# Substitutions in a minibinder against a DUF3939 domain-containing protein from Halobacillus salinus

The binder covered a surface made up of an exposed helix, a neighbouring strand and several loops, where charged side chains surrounded aromatic and aliphatic ones. The binder itself had 64 residues and two helices, the second supplying most of its initial contacts. All structures, and all gains, losses and neutral effects described here, were computed rather than measured.

Target sequence: MWKRKKKSDNEKHTLEVRDLSKEDIQKAIHAFSEDKDSHVPLSVLIQDDLTLDYELLAPYLHAKPSEPFYMSKETYELFGNEGYELAKEIDTVQHAVDQYMKQTQEAPIIEDDPYKRINYYKLQRLGLLQEKPGRDYFLTDEEFLITYKQPK

Starting binder sequence: MNRKEERRAEIIAKIIRAIIMYRIKRKALRENGGSPRQFRFLRRLFEDWMEILLKELEEVEEEQ

Each mutant was made from, and compared with, the current lead, which was at first the starting binder. Substitutions always refer to the binder.

## p.Arg43Lys

With p.Arg43Lys, predicted target engagement was comparable to that of the current lead, which was retained. Arg43, on the binder's second helix, had formed a salt bridge with target Glu142 and touched target Leu145. Lysine kept the bridge but lost the leucine contact, suggesting that either long, positive side chain could serve here.

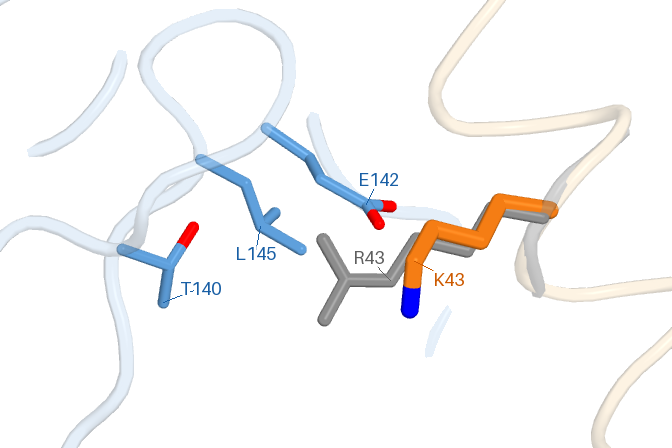
The p.Arg43Lys site with target Thr140, Glu142 and Leu145, showing the old side chain in gray, the new one in orange and target residues in blue. These views use one predicted model apiece and draw its polar contacts as dashes; the text goes by what most predictions agree on, which may be fewer bonds.

## p.Arg44Asn and p.Ile52Thr

There was reason to expect much weaker binding from p.Arg44Asn with p.Ile52Thr, and the pair was discarded. Binder Arg44 had hydrogen-bonded to the backbone of target Thr75, lain against Tyr76 and paired with Glu77. Further along the second helix, Ile52 had rested on target Glu23 and Lys27. The mutant could not be placed reliably on the target, perhaps because smaller polar residues weakened both sites at once.

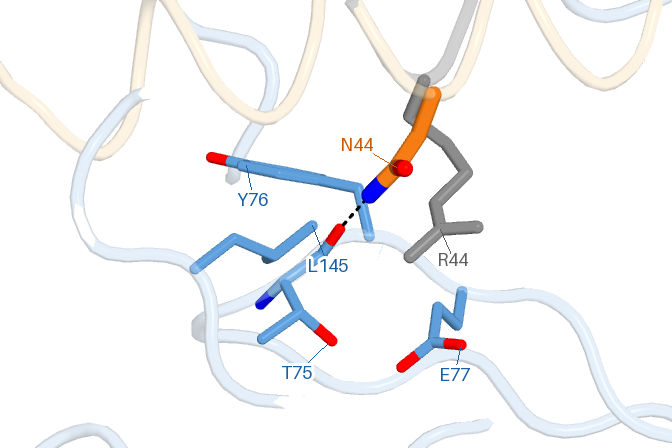
The p.Arg44Asn site with target Thr75, Tyr76, Glu77 and Leu145.

## p.Arg40His and p.Leu45Ile

Put simply, p.Arg40His with p.Leu45Ile was predicted to hold the target about as tightly as before, so the current lead stood. Binder Arg40 had bridged to target Asp98, bonded to the Glu143 backbone and touched Gln94 and Leu145. Histidine kept Leu145 and hydrogen-bonded to Glu142 instead. Ile45 preserved leucine's contacts with target His30 and Ser33 and added Ile29.

The binder also shifted, bringing Met21 and Lys25 of its first helix onto target Glu34 while giving up contacts with target Glu143 and Phe144. These gains and losses may have cancelled.

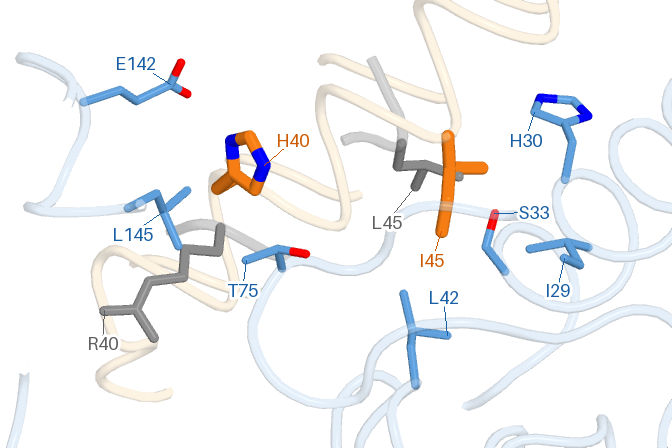
The p.Arg40His and p.Leu45Ile sites with target Ile29, His30, Ser33, Glu142 and Leu145.

## p.Arg40Val and p.Leu42Lys

When p.Arg40Val and p.Leu42Lys were introduced, the computed verdict was improved binding, and this mutant became the current lead. Valine exchanged arginine's polar bonds for compact packing against target Glu142, Glu143 and Leu145. Binder Leu42 had had no consistent partner, whereas lysine reached target Ser38 and hydrogen-bonded to its backbone.

The binder again shifted, its Met21 and Lys25 gaining target Glu34, while its Arg26, Pro36 and Arg37 parted from target Glu143, Phe144 and Glu74, respectively. Similar movement had accompanied the neutral His40 mutant, so the first-helix contacts probably did not explain the gain alone. Neither substitution could be credited separately.

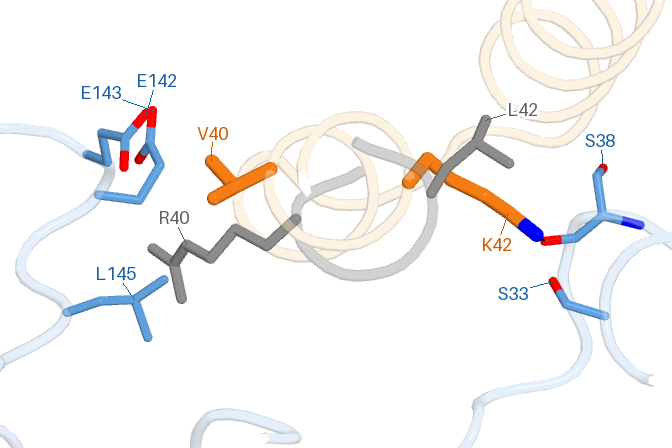
The p.Arg40Val and p.Leu42Lys sites with target Ser33, Ser38, Glu142, Glu143 and Leu145, the old binder laid onto the new pose.

## p.Lys25Ala and p.Phe41Leu

The predicted effect of p.Lys25Ala with p.Phe41Leu on affinity was detrimental, and neither was kept. Binder Lys25 had hydrogen-bonded to the backbone of target Glu34 and Lys36; alanine, lacking both reach and an amine, only grazed Ser38. Leu41 retained phenylalanine's target partners, Thr75, Tyr76 and Leu145, and binder Arg44 and Leu45 gained contacts nearby. The lost hydrogen bonds, the lost ring or both may have been responsible.

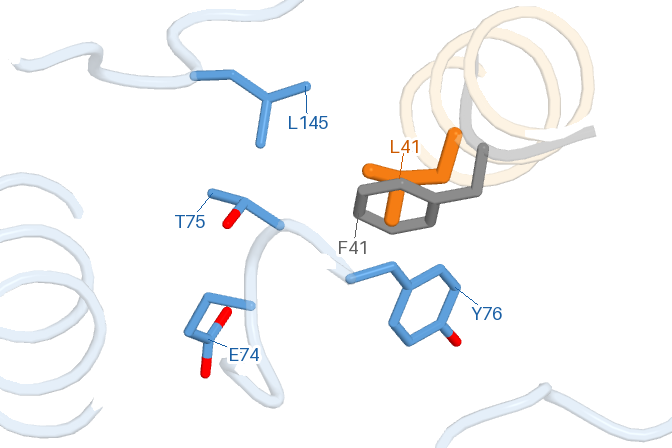
The p.Phe41Leu site with target Glu74, Thr75, Tyr76 and Leu145.

## p.Pro36Lys and p.Asp48Ser

With p.Pro36Lys and p.Asp48Ser, modelled engagement was reduced, and the current lead was unchanged. Early in the second helix, lysine lay against target Glu143 as proline had, without forming a salt bridge. Ser48 replaced aspartate's marginal contact with target Gln26 by a hydrogen bond to His30. Binder Lys25 gained target Ser38, but Val40 lost target Leu145, a nonpolar contact for which the additions may not have compensated.

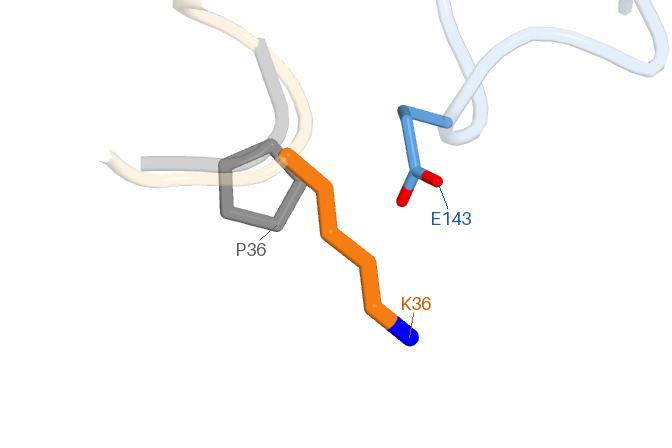
The p.Pro36Lys site with target Glu143.

## p.Arg44Lys and p.Leu45Asp

Binding was expected to be weaker with p.Arg44Lys and p.Leu45Asp, which were set aside. In the current lead, binder Arg44 paired with target Glu142, and lysine preserved that bridge. Asp45 hydrogen-bonded to target His30 where leucine had made nonpolar contact, and binder Val40 again lost target Leu145. Stripping water from a carboxylate is costly, making aspartate the more plausible liability, although it was not tested alone.

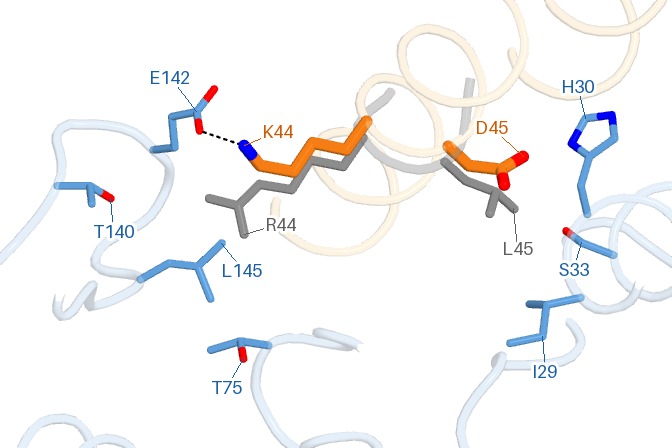
The p.Arg44Lys and p.Leu45Asp sites with target Ile29, His30, Ser33, Glu142 and Leu145.

## p.Pro36Asp and p.Arg44Phe

In short, p.Pro36Asp with p.Arg44Phe was predicted to loosen the binder's hold, and the pair was dropped. Aspartate kept proline's contact with target Glu143 but brought like charges together. Phe44 lay against target Glu142 and Leu145 without arginine's salt bridge. Both changes probably suited these acidic residues poorly. Binder Val40 also lost target Glu142 and Leu145, and Met21 lost target Glu34.

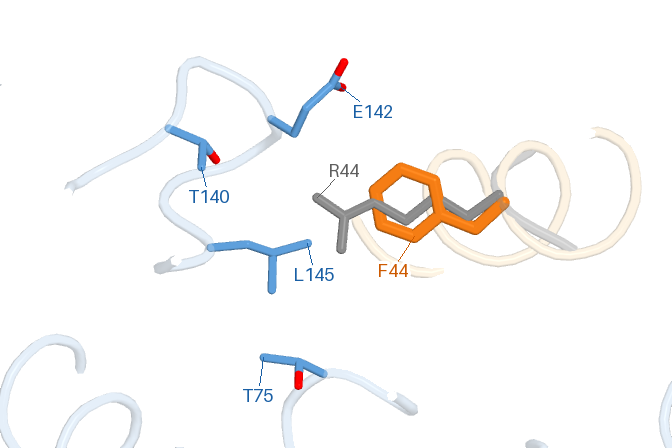
The p.Arg44Phe site with target Thr75, Thr140, Glu142 and Leu145.

## p.Trp49Tyr

On introducing p.Trp49Tyr, the computed verdict was an improvement in binding, and the mutant became the current lead. Tyrosine, like tryptophan, rested against Lys27 and His30 of the target helix. Binder Asp48 and Ile52 now lay against target Gln26, and binder Glu56 was no longer close to the like-charged target Glu23. The smaller ring may have let the helices settle together more favorably.

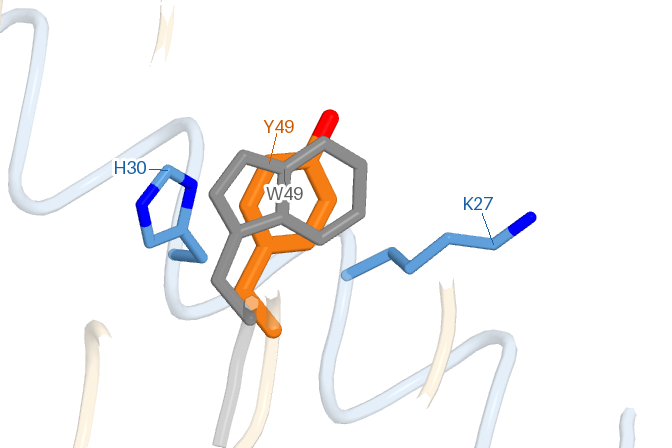
The p.Trp49Tyr site with target Lys27 and His30.

## p.Asn32Ala

No appreciable effect on affinity was expected from p.Asn32Ala, and it was not adopted. Asn32, late in the binder's first helix, had hydrogen-bonded to target Ser38, whereas alanine had no persistent partner. A backbone hydrogen bond appeared between binder Lys25 and the same serine, possibly offsetting the loss.

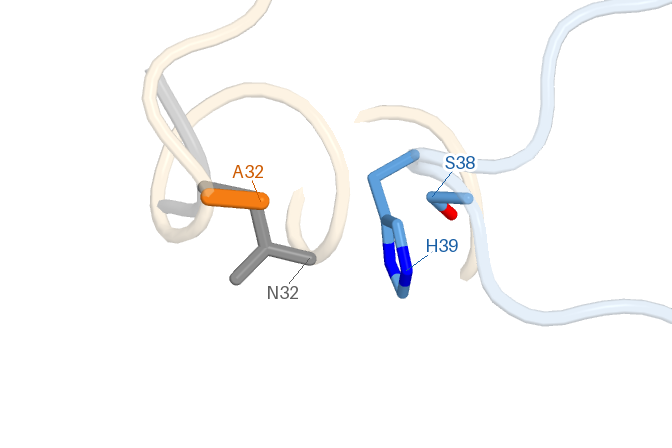
The p.Asn32Ala site with target Ser38 and His39.

## p.Glu59Lys

With p.Glu59Lys, predicted engagement remained comparable, and the current lead was kept. Neither side chain at this position, late in the second helix, made lasting contact with the target, which presumably explained why reversing the charge mattered so little.

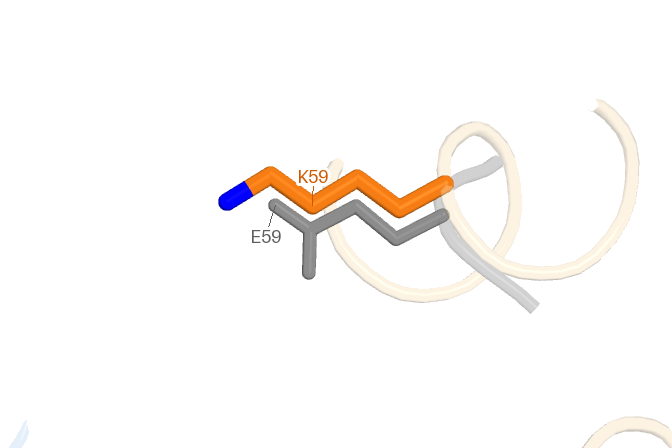
The p.Glu59Lys site, with no target residue close enough to be drawn.

## p.Leu45Phe and p.Tyr49Phe

There was reason to expect weaker binding from p.Leu45Phe with p.Tyr49Phe, and both were rejected. Phe45 left leucine's partner, target His30, for Ile29, Leu42, Met71 and Tyr76. Phe49 kept target Lys27 and His30 despite lacking the hydroxyl. Binder Asp48 lost target Gln26, so the bulkier residue at 45 may have unseated the helix even as it reached more hydrophobic surface.

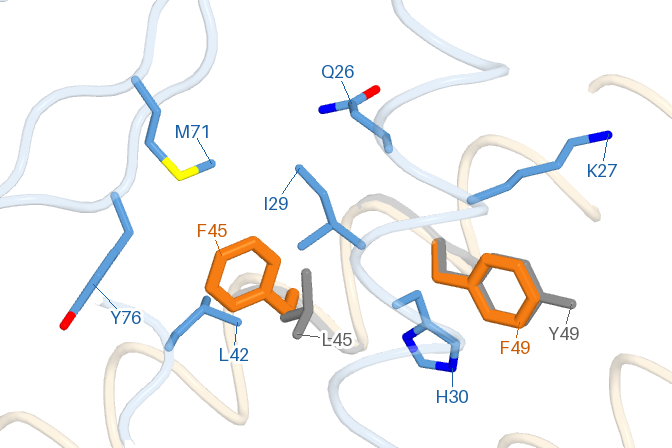
The p.Leu45Phe and p.Tyr49Phe sites with target Lys27, Ile29, His30, Leu42, Met71 and Tyr76.

## p.Phe41Ile and p.Asp48Tyr

Put simply, p.Phe41Ile with p.Asp48Tyr was predicted to bind less tightly, leaving the current lead in place. Isoleucine kept target Thr75 and Tyr76 but lacked phenylalanine's contact with Leu145. Tyr48 found only aspartate's existing partner, target Gln26, while binder Leu45 lost target His30. Poorer filling at 41 or added bulk at 48 could each have contributed.

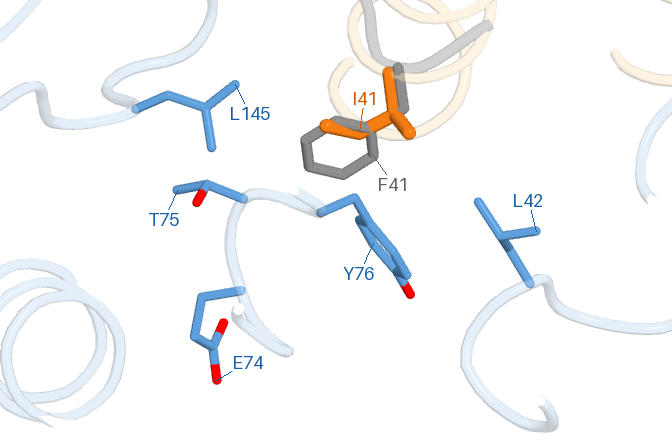
The p.Phe41Ile site with target Leu42, Glu74, Thr75, Tyr76 and Leu145.

## p.Ala28Arg and p.Pro36Asn

When p.Ala28Arg and p.Pro36Asn were introduced, the computed verdict was essentially no change in binding, and neither was carried forward. On the first helix, arginine merely brushed target Ser38, as alanine had. Asparagine maintained the contact with target Glu143, suggesting that proline was not essential at 36.

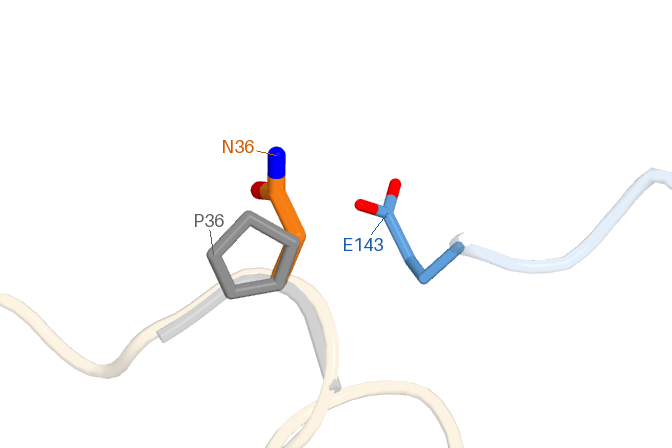
The p.Pro36Asn site with target Glu143.

## p.Arg37Tyr and p.Glu56Gly

The predicted effect of p.Arg37Tyr with p.Glu56Gly on affinity was severely detrimental, and the pair was discarded. Binder Arg37 had formed a salt bridge with target Asp98, hydrogen-bonded to the backbone of Glu143 and Phe144, and touched Leu145. At the other end of the interface, binder Glu56 had paired with target Lys27. No trustworthy bound arrangement emerged for the mutant. Removing both charges plausibly released the second helix, which glycine may also have destabilized.

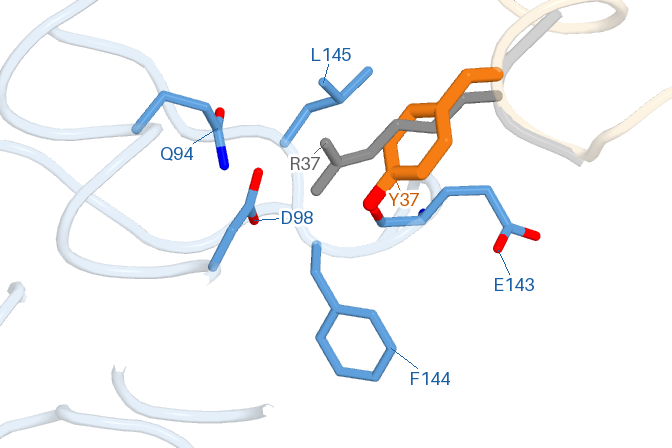
The p.Arg37Tyr site with target Gln94, Asp98, Glu143, Phe144 and Leu145, the mutant laid onto the earlier design's pose.

## p.Phe41Leu and p.Tyr49Asn

With p.Phe41Leu and p.Tyr49Asn, modelled engagement was greatly reduced, and the current lead was retained. Leu41 again kept target Thr75, Tyr76 and Leu145, and binder Arg44 gained target Leu145. Asparagine touched target His30 but lost Lys27. These modest contact changes did not fully explain so large a decline, although giving up both aromatic rings may have thinned the packing.

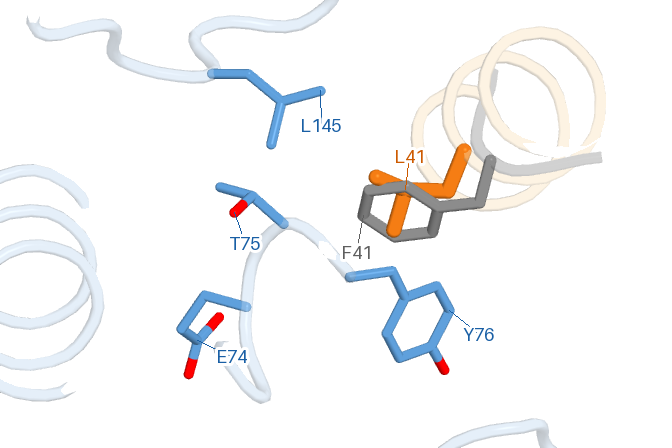
The p.Phe41Leu site with target Glu74, Thr75, Tyr76 and Leu145.

## p.Arg44Gln and p.Leu45Phe

Weaker binding was expected from p.Arg44Gln with p.Leu45Phe, and the pair was not kept. Glutamine lost arginine's salt bridge, only skimming target Thr75 and Glu142. Phe45 again traded target His30 for Ile29, Leu42, Met71 and Tyr76, and binder Asp48 again lost target Gln26. The recurrence pointed to phenylalanine as the source of that rearrangement, though the missing charge may also have lowered predicted affinity.

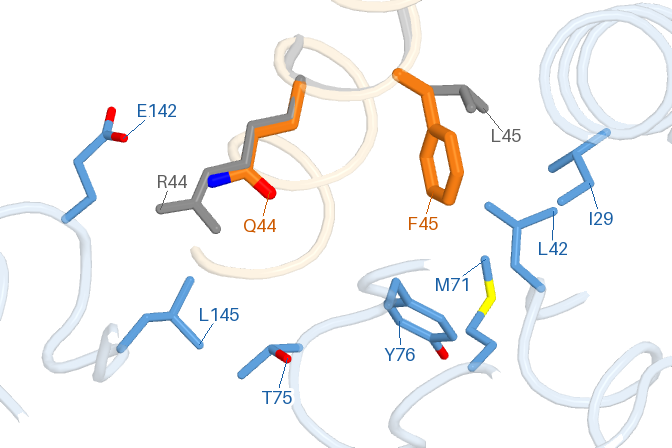
The p.Leu45Phe and p.Arg44Gln sites with target Ile29, Leu42, Met71, Tyr76 and Glu142.

## Final design and preferences of the target

The best design carried p.Arg40Val, p.Leu42Lys and p.Trp49Tyr. It was predicted to bind far better than the starting binder, with a confidently modelled interface.

Final binder sequence: MNRKEERRAEIIAKIIRAIIMYRIKRKALRENGGSPRQFVFKRRLFEDYMEILLKELEEVEEEQ

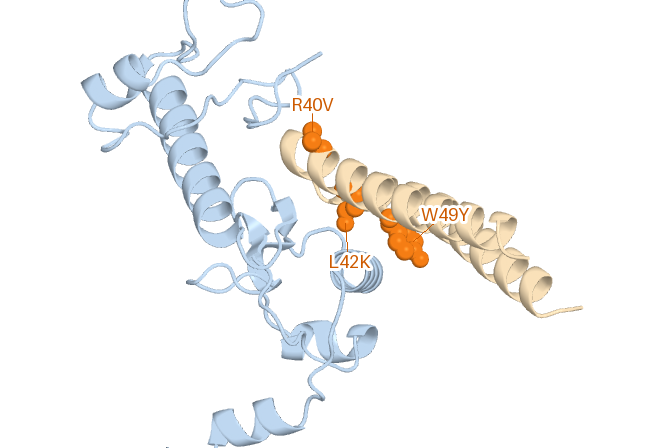
The final complex, with the target in pale blue, the binder in pale orange and side chains differing from the start as orange spheres.

The predictions favored a second helix with a nonpolar centre flanked by complementary charges. At the centre were compact Val40 against target Glu142, Glu143 and Leu145, aromatic Phe41 against Thr75, Tyr76 and Leu145, and a medium aliphatic residue at 45 against His30. Tyrosine outperformed tryptophan at 49 beside target Lys27 and His30, the only gain traced to a single substitution, while binder Asp48 and Ile52 covered target Gln26.

Around this centre, the favored design placed Arg37 at target Asp98, positive residues at 43 and 44 beside target Glu142, and Glu56 opposite target Lys27. Binder Lys25 bonded to the target backbone at Glu34 and Lys36, and Lys42 finally bonded to target Ser33. Binder positions 28, 32 and 59 tolerated the changes tried.

The predictions disfavored mutants that removed the ring at 41 or 49, placed aspartate or phenylalanine at 45, put a charge at 36, replaced Asp48, or neutralized 25, 37, 44 or 56. Each of these changes was made alongside another, so their individual costs remained uncertain.